# Side-chain edits in a minibinder for dynein light chain roadblock

The binder covers a surface of dynein light chain roadblock formed by a helix, a neighbouring β-strand and the loop between them. Nonpolar side chains line this surface, with charged ones along its borders.

Target sequence: MAEVEETLKRIQAHKGVVATMVVNAEGIPIRTTLDNSTTVHYTGLLHQLTMKARSTVRDIDPQNDLTFLRIRSKKHEIMVAPDKEYLLIVIQNPSE

Starting 81-residue minibinder: MIKLKDASLGEIADAIPKSENGKERRHYLSGIDVVRDENGEIIEAALRLRIIDGDDVYDIDLWFPVTEENKEAVEKLLEEQ

Here is the predicted structure of the unmutated complex.
């Protein structure tokens, strides 16, 4: 956890970062910069998305695993990085 | 030999809530990108999935390391794009 918190501090200092969240292996948010309702919505969706993405990578190579996801839309760019049993989630402004 | 299943890509797309009014959503593998080392060997790859849901467009990049186990599959996907 100490390493995750140091990483979060560095990320939160960058311009364009809108939110950061950390989710445990059970899909429960344990750190967030957003309100509870918004956090639960994002983390639930992103946890499911990440699990399906990991399955796709393993279809290509069963011994391999996803290093990270990037989801881009008109409004935001969302990055999800698995780190051991945690997911680190960063939401940032597009193109800035 | 190794094939991306449309069902697997569909499961990823389904994790994003559909727009209102039940319009048909489309998804497809829009490309693959690679990172090469100094010798030109592929060391990392990203599958790019595009989802079109009415006026909403999402691009999802799935990054993974390239190994001897998956290198041939990655090279095949590069040839097909």

All structures and binding changes described here are computed, not measured.

In the starting design, the binder's third strand pairs with target T67 to R72 through backbone hydrogen bonds, and its first helix lies against target L49, K52, A53 and T56. Each trial edits the best design so far, called the parent. Both chains have a D59, I60, D61 and T67.

## Trial 1: E11L/L62I

The main point about E11L/L62I is that it weakens the predicted interaction. Binder L62, on the third strand, touches target A53, T56, L66 and L69, whereas isoleucine keeps only L69. In the first helix, L11 only grazes target K52, against which the glutamate rests. Either loss could matter, and the parent stays.

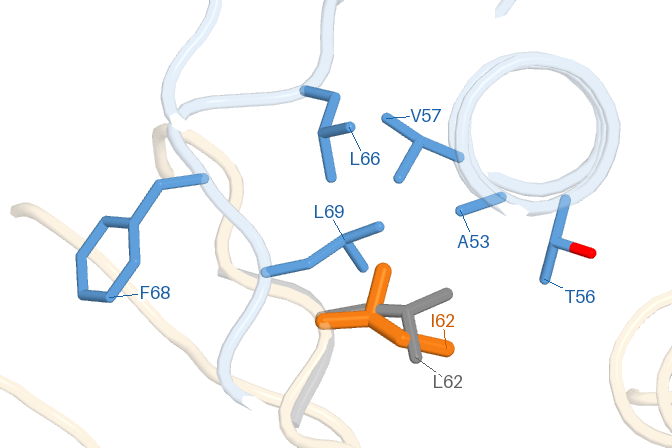
L62I is shown with the old side chain in gray, the new in orange, and target residues including A53, T56 and L69 in blue. Each close-up shows one of several predicted models, with close polar atoms joined by dashes; the description keeps to bonds found in a majority of the models.

## Trial 2: I2E/F64L

In silico, I2E/F64L should leave affinity about unchanged. Binder loop position 2 and strand position 64 both lose target I60, although L64 still meets target V57. A new hydrogen bond from binder E44 to target T67 may compensate. Neither edit is kept.

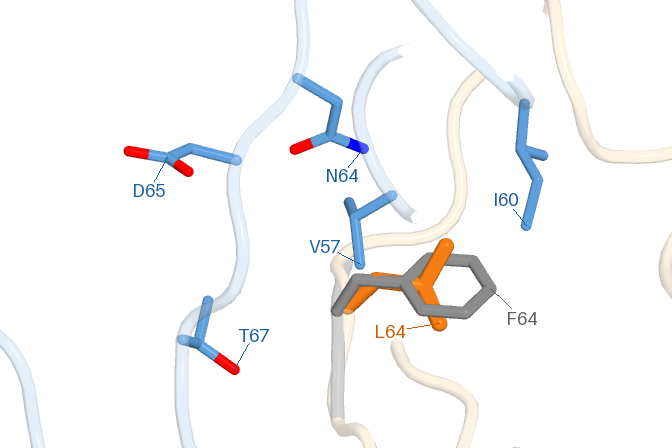
F64L is shown with target V57, I60 and T67.

## Trial 3: L9G/L62P

With L9G/L62P, predicted binding comes out far weaker than the parent's, and no reliable complex emerges. Proline lacks both leucine's reach and a backbone NH, so it probably disrupts the pairing strand. Glycine may also loosen the first helix, where binder L9 only brushes target T56.

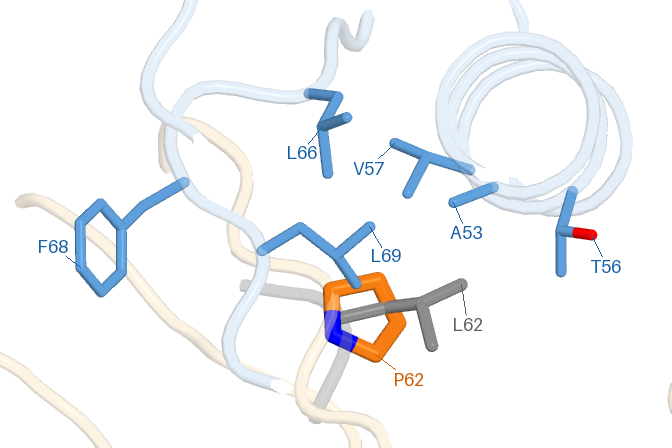
L62P is shown with target A53, T56, L66 and L69.

## Trial 4: S8A/D59Y/D61R

The finding for S8A/D59Y/D61R is a weaker modelled interaction. Backbone pairing at binder positions 59 and 61 survives, but R61 trades a salt bridge with target R72 for a positive charge beside target R70. Binder A8 also loses serine's hydrogen bond to target D59. Repulsion is a plausible cause, though it is not isolated.

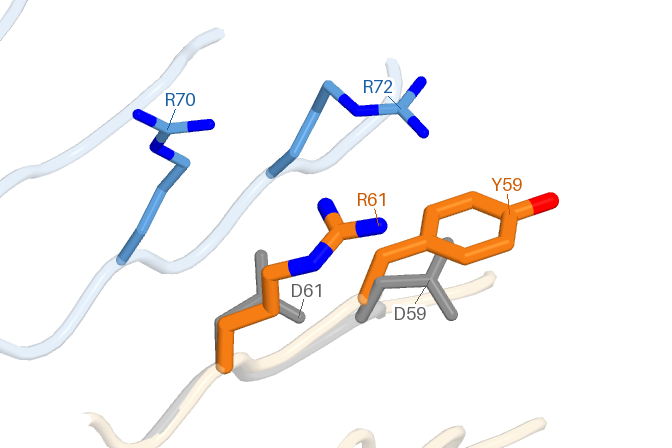
D61R and D59Y are shown with target R70 and R72.

## Trial 5: L4Y/D59L

By calculation, L4Y/D59L should lower affinity. Binder loop residue L4 rests on target I60, while tyrosine finds no lasting contact. Binder L59 keeps the backbone hydrogen bond to target R72 but loses the accompanying packing. Both losses may contribute.

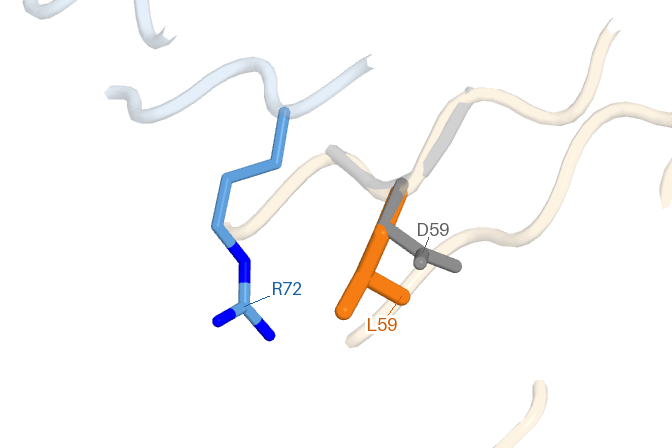
D59L is shown with target R72.

## Trial 6: I12Q/I60D

With I12Q/I60D, computed binding falls far below the parent's, and the binder cannot be placed with confidence. In the parent, binder I12 nestles among target L49, K52, A53 and T56, and binder I60 meets target I71. Burying polar groups in these largely nonpolar sites is probably costly.

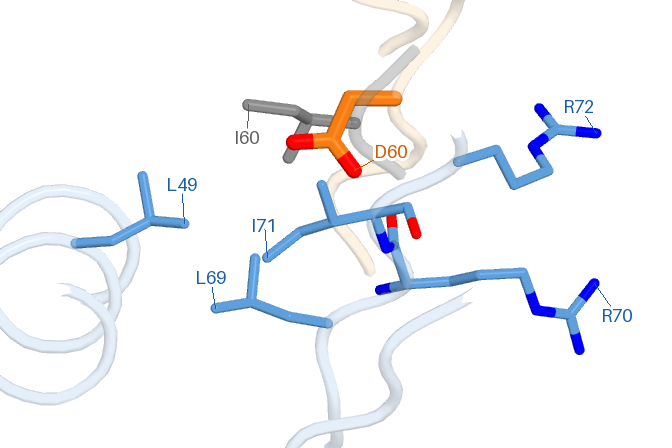
I60D is overlaid on the parent's pose, near target L49, L69 and I71.

## Trial 7: D61P/F64Q/N70S

The key result for D61P/F64Q/N70S is a much weaker predicted interaction, with no dependable pose. Proline removes the charge that pairs with target R72 and the NH available for strand pairing with target R70. Glutamine replaces a ring lying on target V57 and I60, and serine shortens a second-helix side chain that bonds to target D61. Their effects cannot be separated.

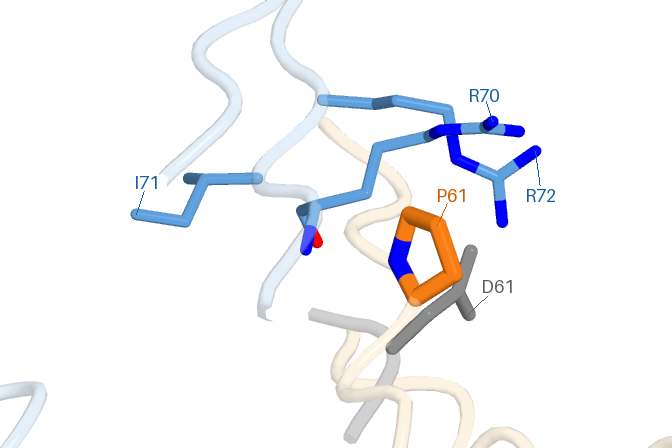
D61P is overlaid on the parent's pose, beside target R70, I71 and R72.

## Trial 8: A15V/F64M

In silico, A15V/F64M should raise affinity. In the binder's first helix, A15 touches only target L49, whereas valine also reaches L45 and Q48. Binder M64 retains phenylalanine's contacts with target V57 and I60. Fuller coverage of the target helix may explain the gain, although neither edit is tested alone. Both are carried forward.

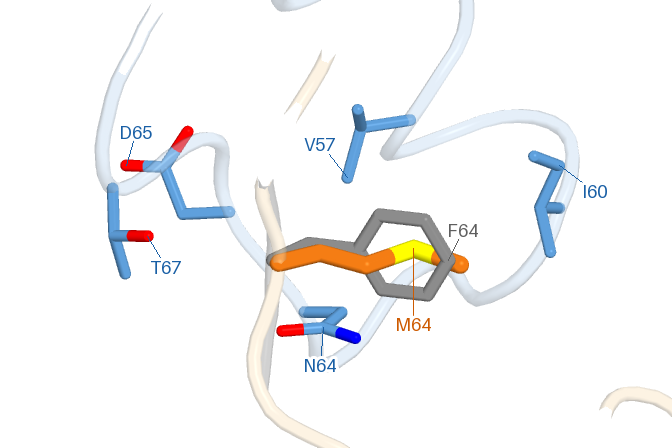
F64M is shown with target V57, I60 and N64.

## Trial 9: L62I/P65K

With L62I/P65K, predicted binding comes out stronger than the parent's. Binder I62 keeps only target A53 from leucine's broad set of neighbours, and K65 preserves the backbone hydrogen bond to target N64 while losing proline's packing. These contacts do not explain the gain. L62I also features in the weaker variant of trial 1, so the accompanying residues appear to matter. This design becomes the parent.

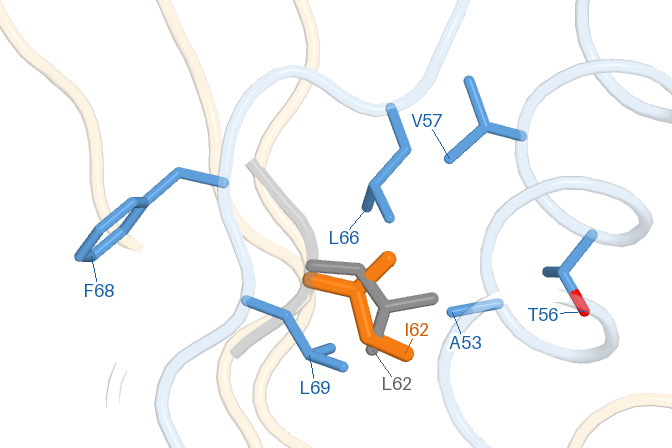
L62I is shown with target A53, V57 and L69.

## Trial 10: S8Q/E11Q/A73L

The main point about S8Q/E11Q/A73L is that it strengthens the modelled interaction. Binder Q8 forms a hydrogen bond to target D59, which the parent's shorter serine scarcely reaches. In the second helix, L73 gains a nonpolar contact with target I60, while binder position 11 remains marginal to target K52. Either new contact could account for the gain, and all three edits are kept.

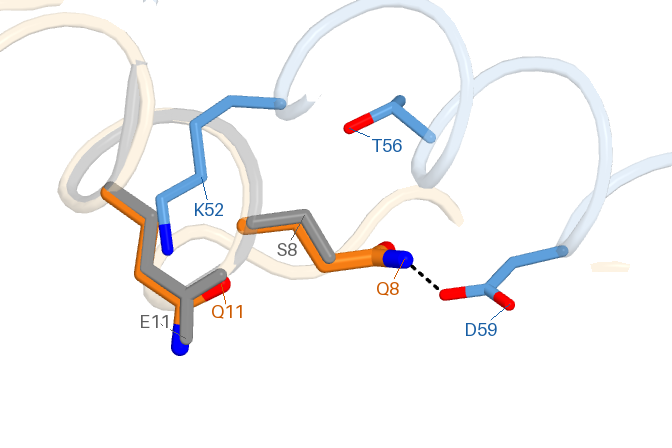
S8Q and E11Q are shown with target K52, T56 and D59.

## Trial 11: I12T/I60M/D61F

By calculation, I12T/I60M/D61F should lower affinity sharply. Binder T12 loses target K52 and A53, and M60 loses target L49. Binder F61 lies against target R70 and R72 but cannot form the salt bridge, and the bond from binder Q8 to target D59 also disappears. Backbone pairing persists, which suggests that it cannot make up for poorly matched side chains.

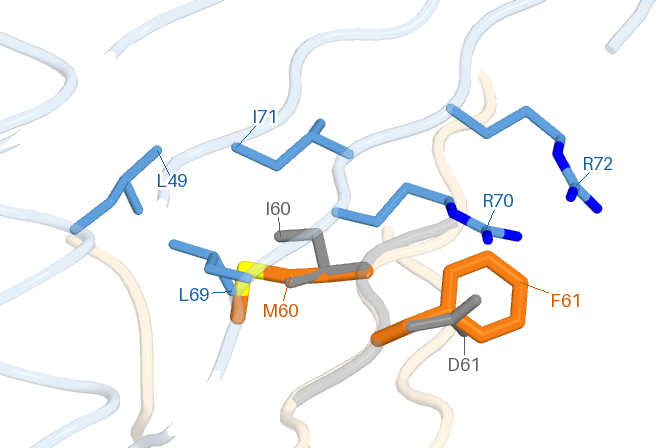
D61F and I60M are shown with target L49, L69, R70, I71 and R72.

## Trial 12: P17W/I60E/L73V

With P17W/I60E/L73V, computed binding is far weaker than the parent's, and no credible complex forms. Binder I60 sits among target L49, L69 and I71, where glutamate would probably bury an unpaired charge. The bulky loop residue W17 and shorter V73 may also disturb contacts with target L45 and I60, respectively.

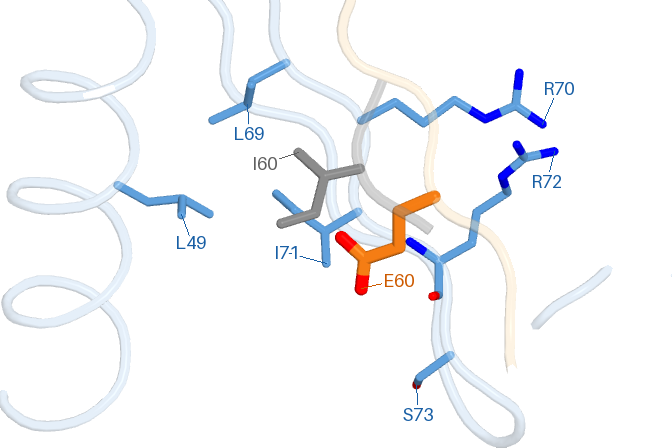
I60E is overlaid on the parent's pose, near target L49, L69 and I71.

## Trial 13: D59Y/W63L

The finding for D59Y/W63L is a weaker predicted interaction. Both strand positions keep their backbone hydrogen bonds, L63 still touches target F68, and binder D61 even gains a salt bridge to target R70. The contacts leave the decline unexplained, though the edits remove a broad ring and a negative charge near the target's arginines.

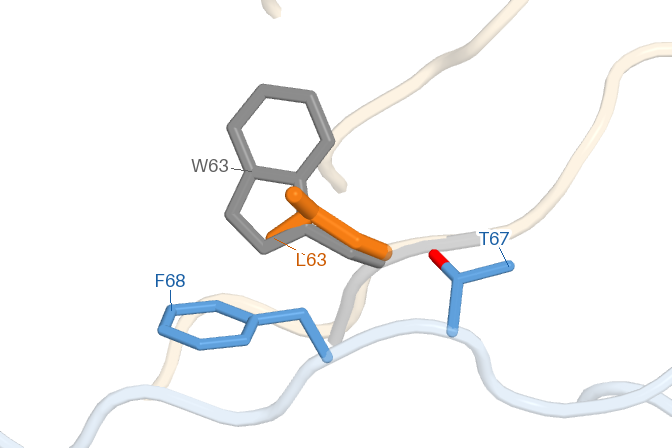
W63L is shown with target T67 and F68.

## Trial 14: I12V/I62R

In silico, I12V/I62R should greatly reduce affinity, and the binder's placement becomes uncertain. Binder I62 faces target A53 and L69, a nonpolar site that probably cannot accommodate a long, charged arginine. Valine at binder position 12 may also thin the packing against target K52 and A53.

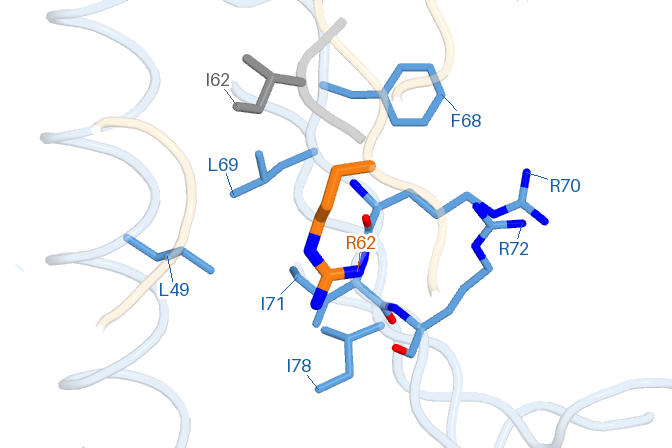
I62R is overlaid on the parent's pose, with target L49, L69, I71 and I78.

## Trial 15: I2V/V15W/I60E

With I2V/V15W/I60E, predicted binding comes out far weaker than the parent's, without a trustworthy pose. An acid at binder position 60 is again suspect, but never appears alone. Tryptophan may crowd target Q48 and L49, where valine fits, and binder V2 has less reach toward target I60.

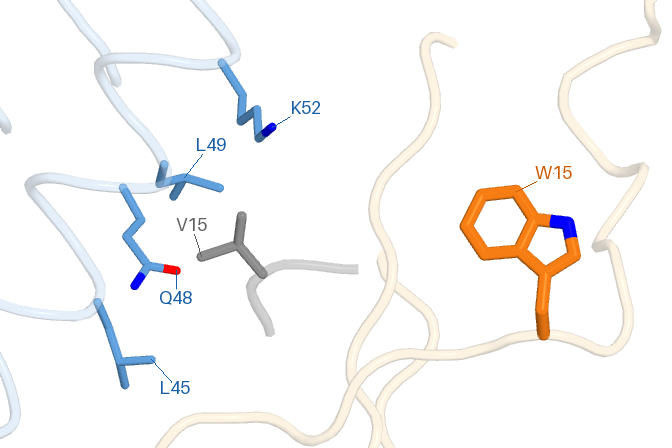
V15W is overlaid on the parent's pose, beside target L45, Q48, L49 and K52.

## Trial 16: I16T/W63Y

The key result for I16T/W63Y is a much weaker modelled interaction. Binder Y63 keeps tryptophan's contacts with target T67 and F68, but loop residue T16 loses isoleucine's hold on target L49. Binder P17 and L73 also part from target L45 and I60, and binder E69 approaches the like-charged target D61. Lost nonpolar packing may be responsible, and the parent stays.

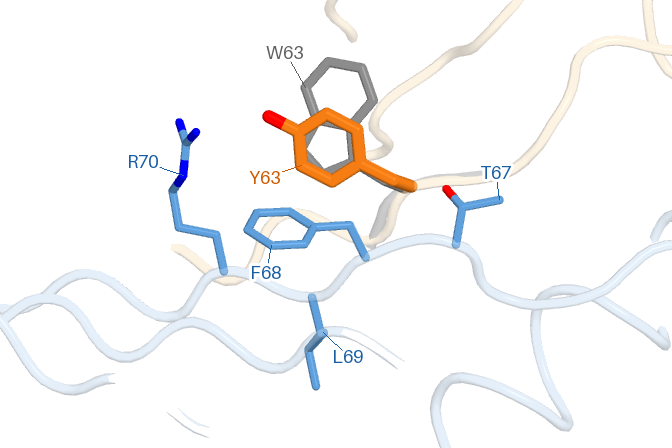
W63Y is shown with target T67, F68, L69 and R70.

## The final design

The best design comes from trial 10 and carries S8Q/E11Q/A15V/L62I/F64M/P65K/A73L. It is predicted to bind far better than the starting design, through a confidently modelled interface.

Final sequence: MIKLKDAQLGQIADVIPKSENGKERRHYLSGIDVVRDENGEIIEAALRLRIIDGDDVYDIDIWMKVTEENKELVEKLLEEQ

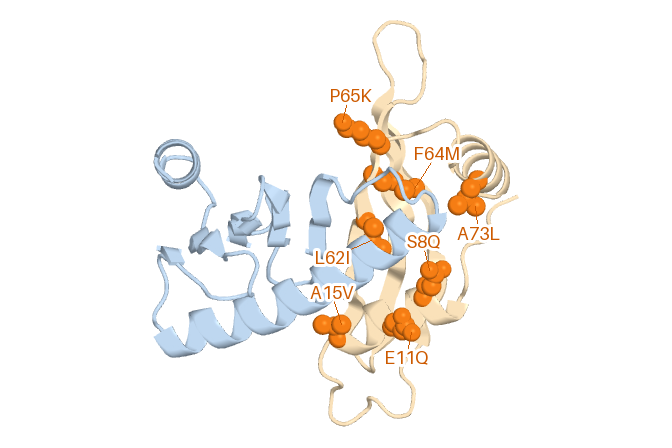
The final complex is shown with the target in pale blue, the binder in pale orange, and side chains that differ from the start as orange spheres.

## What the target wants from a binder

Because every trial combines edits, preferences at single positions are inferences. The predictions favor a strand whose backbone, at binder positions 59, 61 and 63, pairs with the target strand. Along it, they favor aspartate at 61 opposite target R72, tryptophan at 63 against target F68, and nonpolar I60, I62 and M64 facing target L49, A53, V57, L69 and I71.

Around this strand, they favor covering the target helix with aliphatic binder residues I12, V15, I16 and L73, with Q8 supplying a hydrogen bond to target D59. They disfavor proline at binder positions 61 or 62, charge at 60 or 62, loss of the acid at 61, polar replacements at 12 or 16, and possibly tryptophan at 15 or 17.